The target was a reactive intermediate/imine deaminase from a Candidatus Saccharibacteria bacterium.

Target sequence: MTTQTFGPYSPIRQAGNTYYISGQVGVDPETKQAPADIASQTKQVMRNMQTVLAEAGLQLSDVVKVGIMLRDMADFTIVNETYQTYFEPPRPARSTVAVRELPRVGGENPILVEIEAIAHKSDAGGAQ

Starting minibinder sequence: RSFKEAVRALQGLPPREQVRRMREIIRRRGRLSRAQLITLISYALVAIKKEFGRTSPKFRRAYRLAKRMDDADEYTAEGLREILDIYDS

All structures and outcomes reported here were predicted by computation, and none was measured experimentally.

## Design 1: Glu5Asp

With Glu5Asp, predicted binding was essentially unchanged relative to the reference, initially the starting sequence. Glu5, in binder helix 1, had rested against target Ala124, whereas the shorter aspartate made no stable contact. That contact appeared dispensable, and the substitution was not retained.

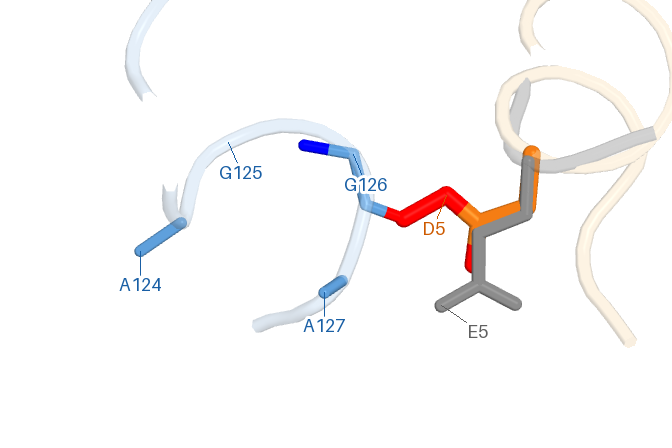
Glu5Asp is shown near target Ala124 to Ala127, with the old side chain gray, the new one orange and target residues blue. Only one of the repeated predictions is pictured each time, with dashes for its possible hydrogen bonds; some don't hold up in repeat predictions, and the text doesn't count them.

## Design 2: Ser42Phe + Lys67Trp

The predicted outcome of Ser42Phe + Lys67Trp was a loss in target engagement. In helix 3, Phe42 kept the serine's contact with target Gln50 and also reached Arg47. In helix 4, Trp67 lay against target Asp28 and Arg47 but could not reproduce the lysine's salt bridge to Asp28. Either the missing charge or the added bulk could have been responsible, and both substitutions were discarded.

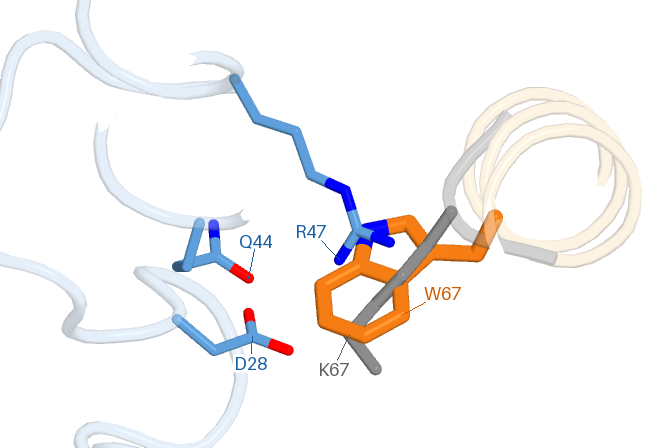
Lys67Trp is shown with target Asp28, Gln44 and Arg47.

## Design 3: Val7Thr

Val7Thr seemed to help predicted binding. Val7, in helix 1, had leaned against target Gln59, and the similarly sized threonine hydrogen-bonded to it, plausibly suiting this polar neighbor. Binder Lys4 also lost its backbone hydrogen bond to Gln59 and gained a bond to target Ser61. This design became the reference.

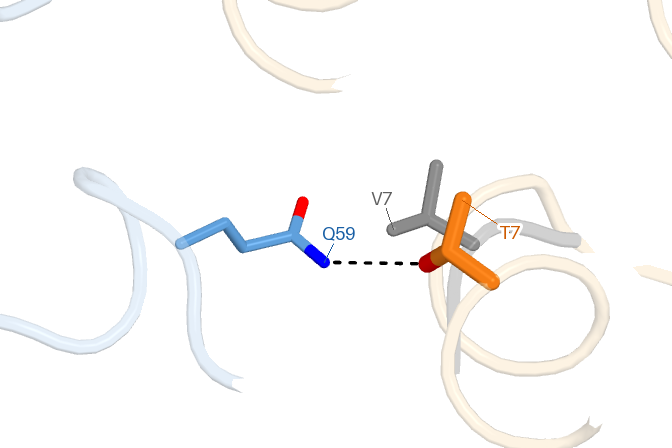
Val7Thr is shown with target Gln59.

## Design 4: Asp70Glu

Asp70Glu weakened predicted binding relative to the reference. Asp70, in helix 4, had formed a salt bridge with target Arg47 while touching and hydrogen-bonding to Tyr86. Glutamate kept the bridge but lost Tyr86, suggesting that side-chain length mattered as well as charge. Aspartate was kept.

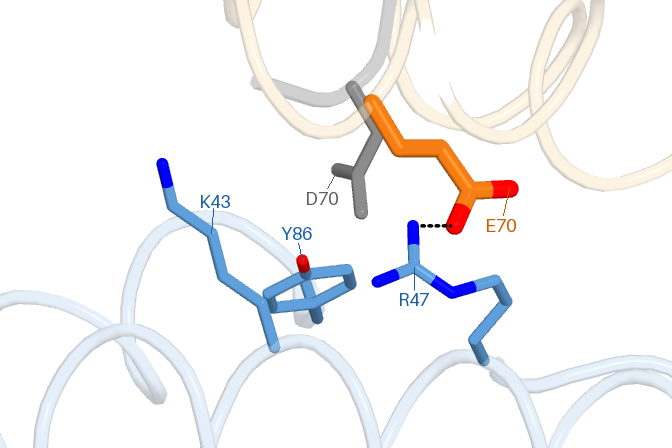
Asp70Glu is shown with target Lys43, Arg47 and Tyr86.

## Design 5: Lys4Ala

The computed outcome of Lys4Ala was a large loss in engagement. From helix 1, Lys4 had lain along target Gln59, hydrogen-bonded to Ser61 and formed a salt bridge with Asp62. Alanine, short and uncharged, only grazed Gln59. The lysine therefore appeared to anchor this helix, and it was kept.

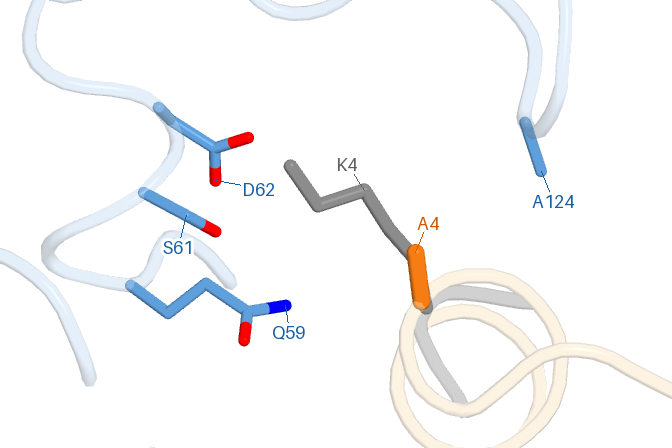
Lys4Ala is shown with target Gln59, Ser61, Asp62 and Ala124.

## Design 6: Phe3His

Phe3His appeared to hurt predicted binding severely. Phe3 had only brushed target Gln59, and histidine made no lasting contact. However, neighboring binder Lys4 lost its interactions with target Gln59, Ser61 and Asp62. The hydrophobic ring may have helped position helix 1, and it stayed in the reference.

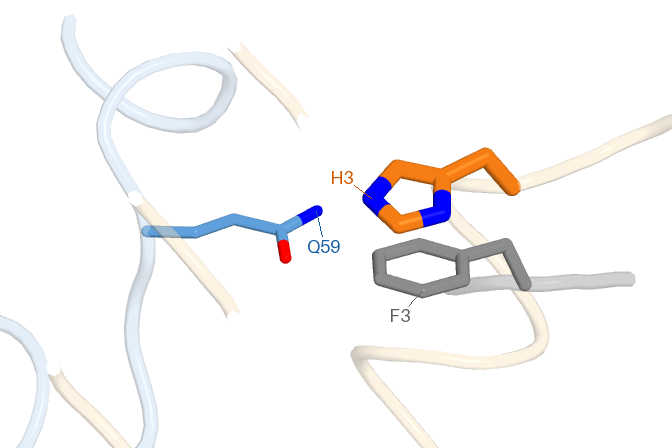
Phe3His is shown with target Gln59.

## Design 7: Tyr43Trp + Asp70Glu

With Tyr43Trp + Asp70Glu, predicted binding fell far below the reference. Binder Tyr43, in helix 3, had hydrogen-bonded to the backbone of target Gly57 and Leu58. Tryptophan kept the Leu58 bond and the contact with Ala54, but lost the Gly57 bond. Glu70 this time bonded to both target Arg47 and Tyr86, while binder Asp71 lost its salt bridge to Arg47.

The loss exceeded that of Asp70Glu alone, suggesting an added cost from the larger ring, at least in this combination. Neither substitution was retained.

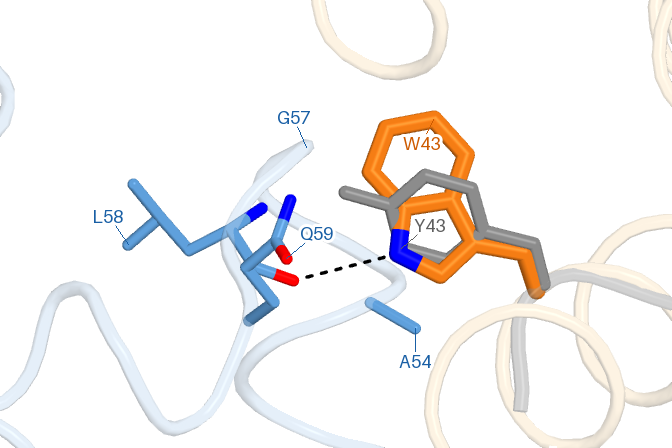
Tyr43Trp is shown with target Ala54, Gly57, Leu58 and Gln59.

## Design 8: Lys4Ser + Gln11Asp

Lys4Ser + Gln11Asp produced a large predicted loss in engagement. Ser4 kept none of the lysine's contacts. In the loop after helix 1, Asp11 replaced a hydrogen bond to target Lys121 with a salt bridge but lost contact with Gly57. Given the Lys4Ala result, removing the lysine was the likelier cause, although Asp11 was not tested alone. Both were discarded.

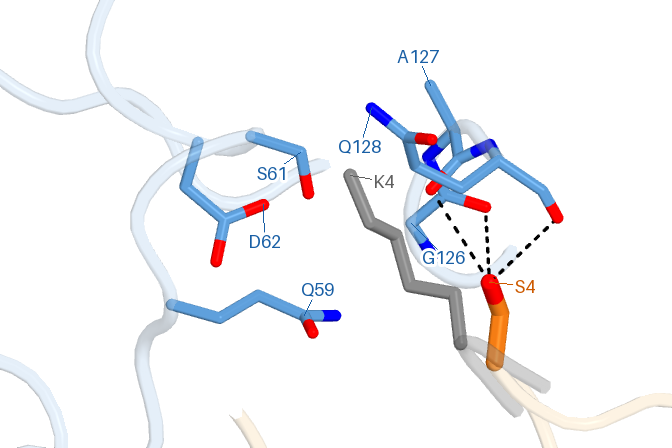
Lys4Ser is shown with target Gln59, Ser61, Asp62 and Gly126 to Gln128.

## Design 9: Arg34Leu

Arg34Leu seemed to do little to predicted binding. Arg34, in helix 3, had hydrogen-bonded to the side chain and backbone of target Thr85, whereas leucine merely rested against it. Those bonds may have mattered little, or been offset by gains such as binder Ser33 bonding to target Glu88. The reference was unchanged.

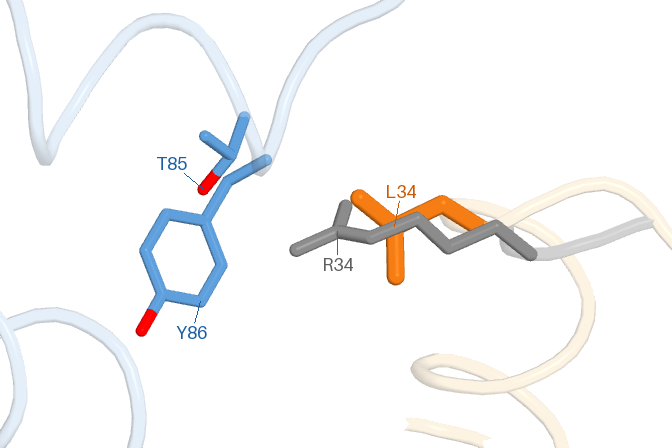
Arg34Leu is shown with target Thr85 and Tyr86.

## Design 10: Thr7Val + Ile38Thr

Thr7Val + Ile38Thr improved predicted binding relative to the reference. Restoring Val7 exchanged the hydrogen bond to target Gln59 for simple packing, and binder Lys4 regained its backbone bond to that residue. In helix 3, Ile38 had only pressed against target Gln50, whereas Thr38 hydrogen-bonded to it and touched Tyr86.

Because position 7 had reverted, this design differed from the start only by Ile38Thr. The gain thus pointed to Thr38, whose hydroxyl probably suited the glutamine amide better than a hydrocarbon did. This design became the reference.

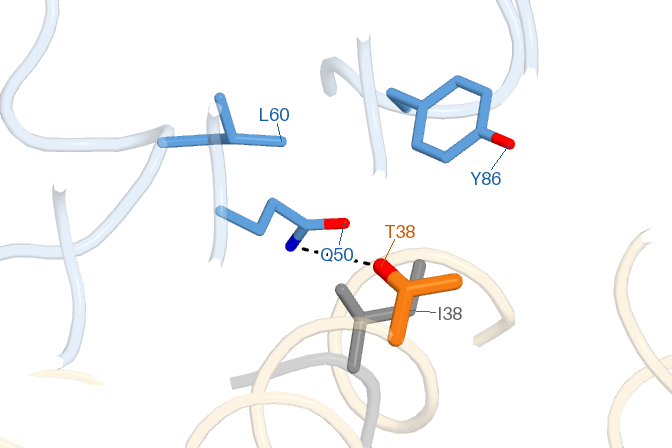
Ile38Thr is shown with target Gln50, Leu60 and Tyr86.

## Design 11: Arg34His + Gln36His

The modelled outcome of Arg34His + Gln36His was no clear change in engagement. His34 preserved the arginine's contact and hydrogen bond with target Thr85. Also in helix 3, His36 bonded to target Glu88, where glutamine had made no persistent contact. The added bond brought no evident benefit, and neither substitution was retained.

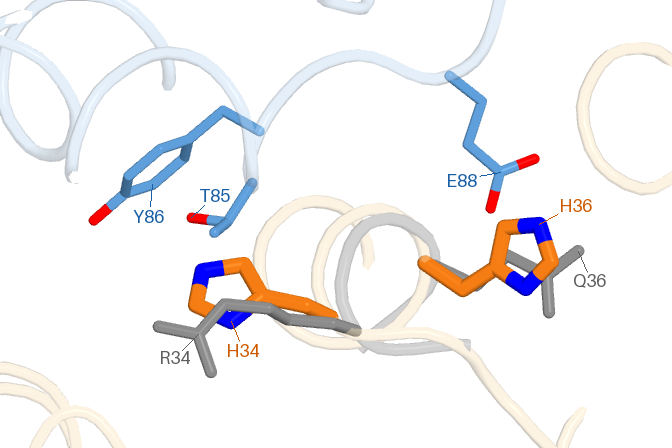
Arg34His + Gln36His is shown with target Thr85, Tyr86 and Glu88.

## Design 12: Arg54Lys + Arg60Lys

Arg54Lys + Arg60Lys appeared neutral for predicted binding. Binder Arg54, in the loop before helix 4, had formed a salt bridge with target Glu30 while lying near the like-charged Lys32. Lys54 gave up both and touched target Thr2, so the lost attraction and repulsion may have cancelled. Position 60, in helix 4, only skimmed Glu30 with either residue. The reference stood.

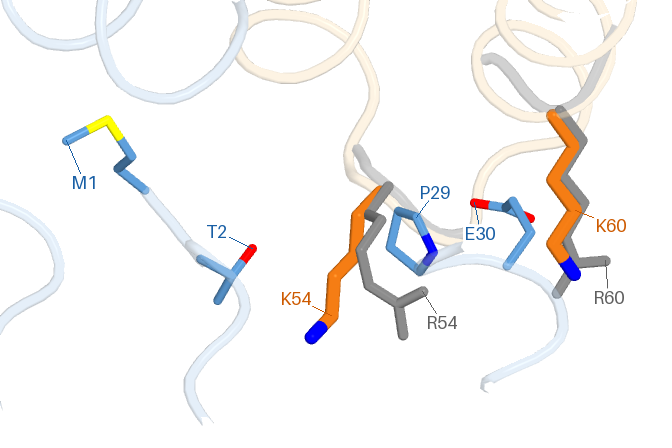
Arg54Lys + Arg60Lys is shown with target Met1, Thr2, Pro29 and Glu30.

## Design 13: Val46Ile + Tyr75Phe

With Val46Ile + Tyr75Phe, predicted binding was weaker than for the reference. Ile46, in helix 3, kept the valine's contact with target Glu55 and added Ala54. At binder loop position 75, removing the hydroxyl eliminated a hydrogen bond to target Tyr86. Binder Lys67 also lost its bond to target Gln44 and approached the like-charged Arg47. The loss could not be assigned to either substitution, and both were discarded.

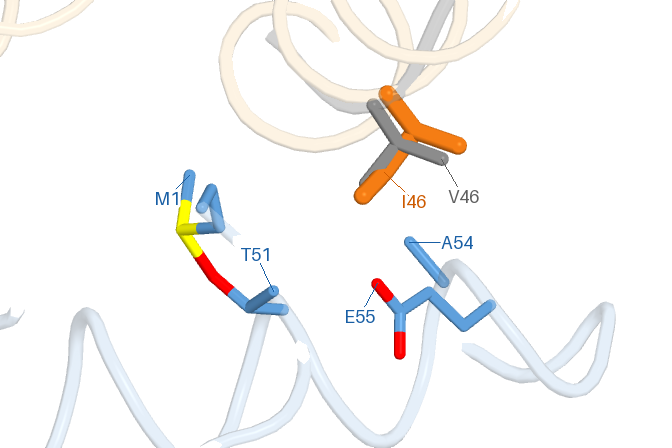
Val46Ile is shown with target Met1, Thr51, Ala54 and Glu55.

## Design 14: Arg34His + Arg54Lys

Arg34His + Arg54Lys brought no real change in computed engagement. His34 again maintained the hydrogen bond to target Thr85, while Lys54 lost the salt bridge and only brushed target Met1 and Glu30. Neither arginine appeared essential, and the reference was kept.

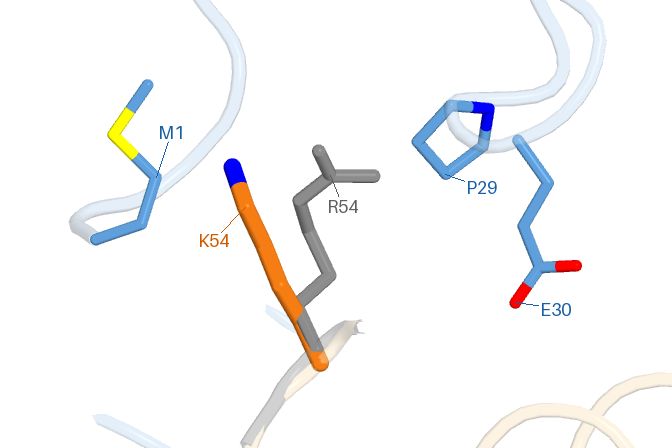
Arg54Lys is shown with target Met1, Pro29 and Glu30.

## Design 15: Glu5Asp

Glu5Asp, applied to the Thr38 reference, seemed to make no difference to predicted binding. Neither acidic side chain contacted the target consistently, which fitted a peripheral role for this helix 1 position. Glu5 was kept.

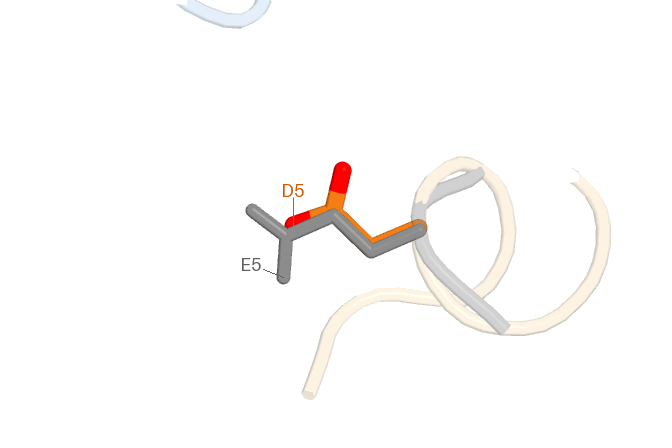
Glu5Asp is shown with no target residue close enough to be drawn.

## Design 16: Arg34His

Arg34His alone left predicted binding about level with the reference. Like arginine, histidine lay against target Thr85 and hydrogen-bonded to it, suggesting that this contact did not require a long, charged side chain. The substitution was not carried forward.

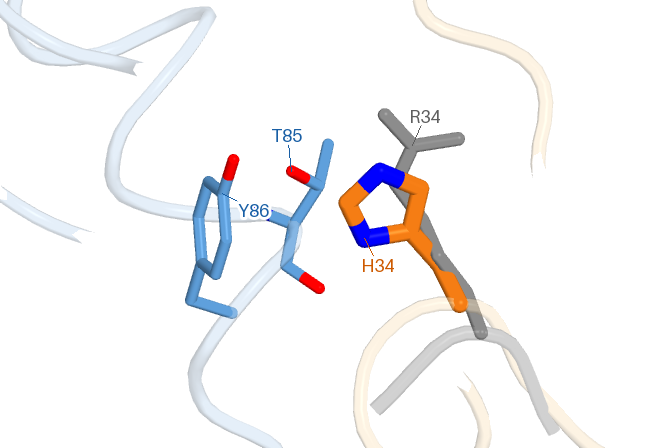
Arg34His is shown with target Thr85 and Tyr86.

## Design 17: Ala35Ser + Arg54Lys

The predicted outcome of Ala35Ser + Arg54Lys was no appreciable change in engagement. Ser35, in helix 3, added a hydrogen bond to the alanine's existing contact with target Glu88. Lys54 again lacked the bridge to target Glu30, and binder Thr38 lost contact with target Tyr86. As with His36, bonding to Glu88 gave no net gain, and the reference stood.

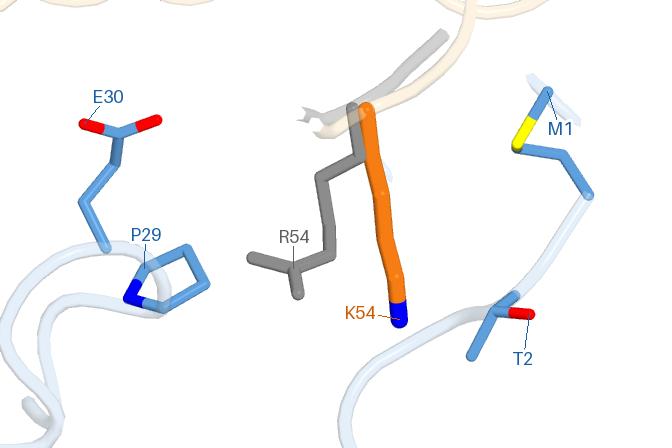
Arg54Lys is shown with target Met1, Thr2, Pro29 and Glu30.

## Design 18: Lys49Ala

Lys49Ala appeared to have little effect on predicted binding. Lys49, in helix 3, had formed a salt bridge with target Glu55, whereas alanine only grazed Met1. Binder Thr38 and Tyr75 also lost their contacts with target Tyr86. The contacts did not explain why these losses were tolerated, and the substitution was not retained.

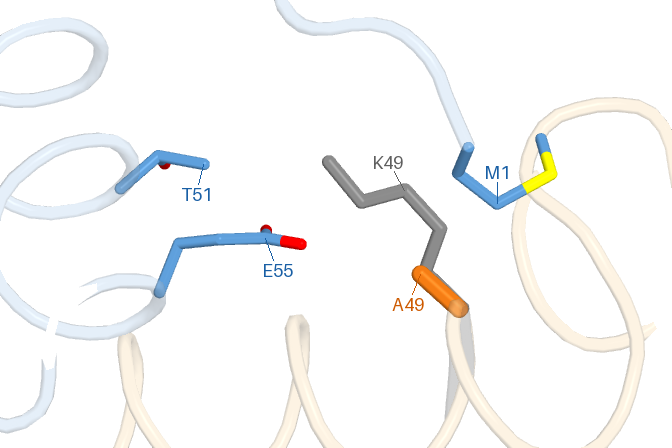
Lys49Ala is shown with target Met1, Thr51 and Glu55.

## Overall result

Design 10 was the best overall. It differed from the start only by Ile38Thr, yet its predicted binding was far better, and its interface was modelled with confidence.

Final sequence: RSFKEAVRALQGLPPREQVRRMREIIRRRGRLSRAQLTTLISYALVAIKKEFGRTSPKFRRAYRLAKRMDDADEYTAEGLREILDIYDS

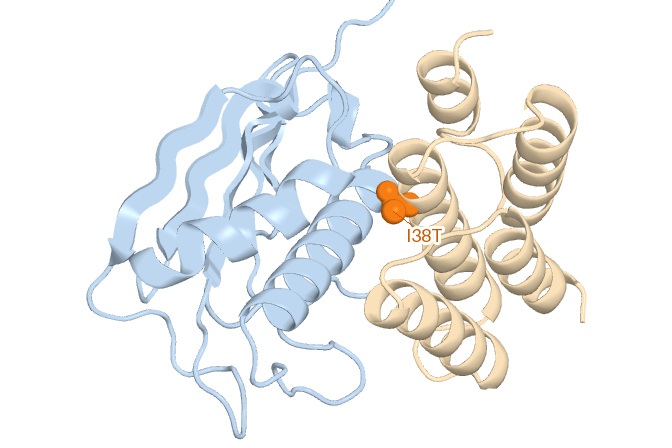
The final complex is shown with the target pale blue, the binder pale orange and the side chain that differs from the start as orange spheres.

The predictions favored a small hydrogen-bonding residue, threonine, at binder position 38 opposite target Gln50. They also favored a long, positive lysine at position 4 against target Ser61 and Asp62, with Phe3 beside it, and the short aspartate at position 70 against target Arg47. At position 7, facing target Gln59, threonine helped in the starting sequence but was not tested together with Thr38.

Less directly, paired substitutions supported keeping Tyr43 against the backbone of target Leu58, Ser42 near Gln50, Lys67 opposite Asp28, and Val46 and Tyr75 against Glu55 and Tyr86, respectively. Binder positions 5, 34, 35, 36, 49, 54 and 60 tolerated the substitutions tried, and extra hydrogen bonds to target Glu88 offered no clear advantage.

The predictions argued against shortening Lys4, replacing Phe3 with histidine or lengthening Asp70, and more tentatively against bulkier aromatic side chains at positions 42, 43 and 67.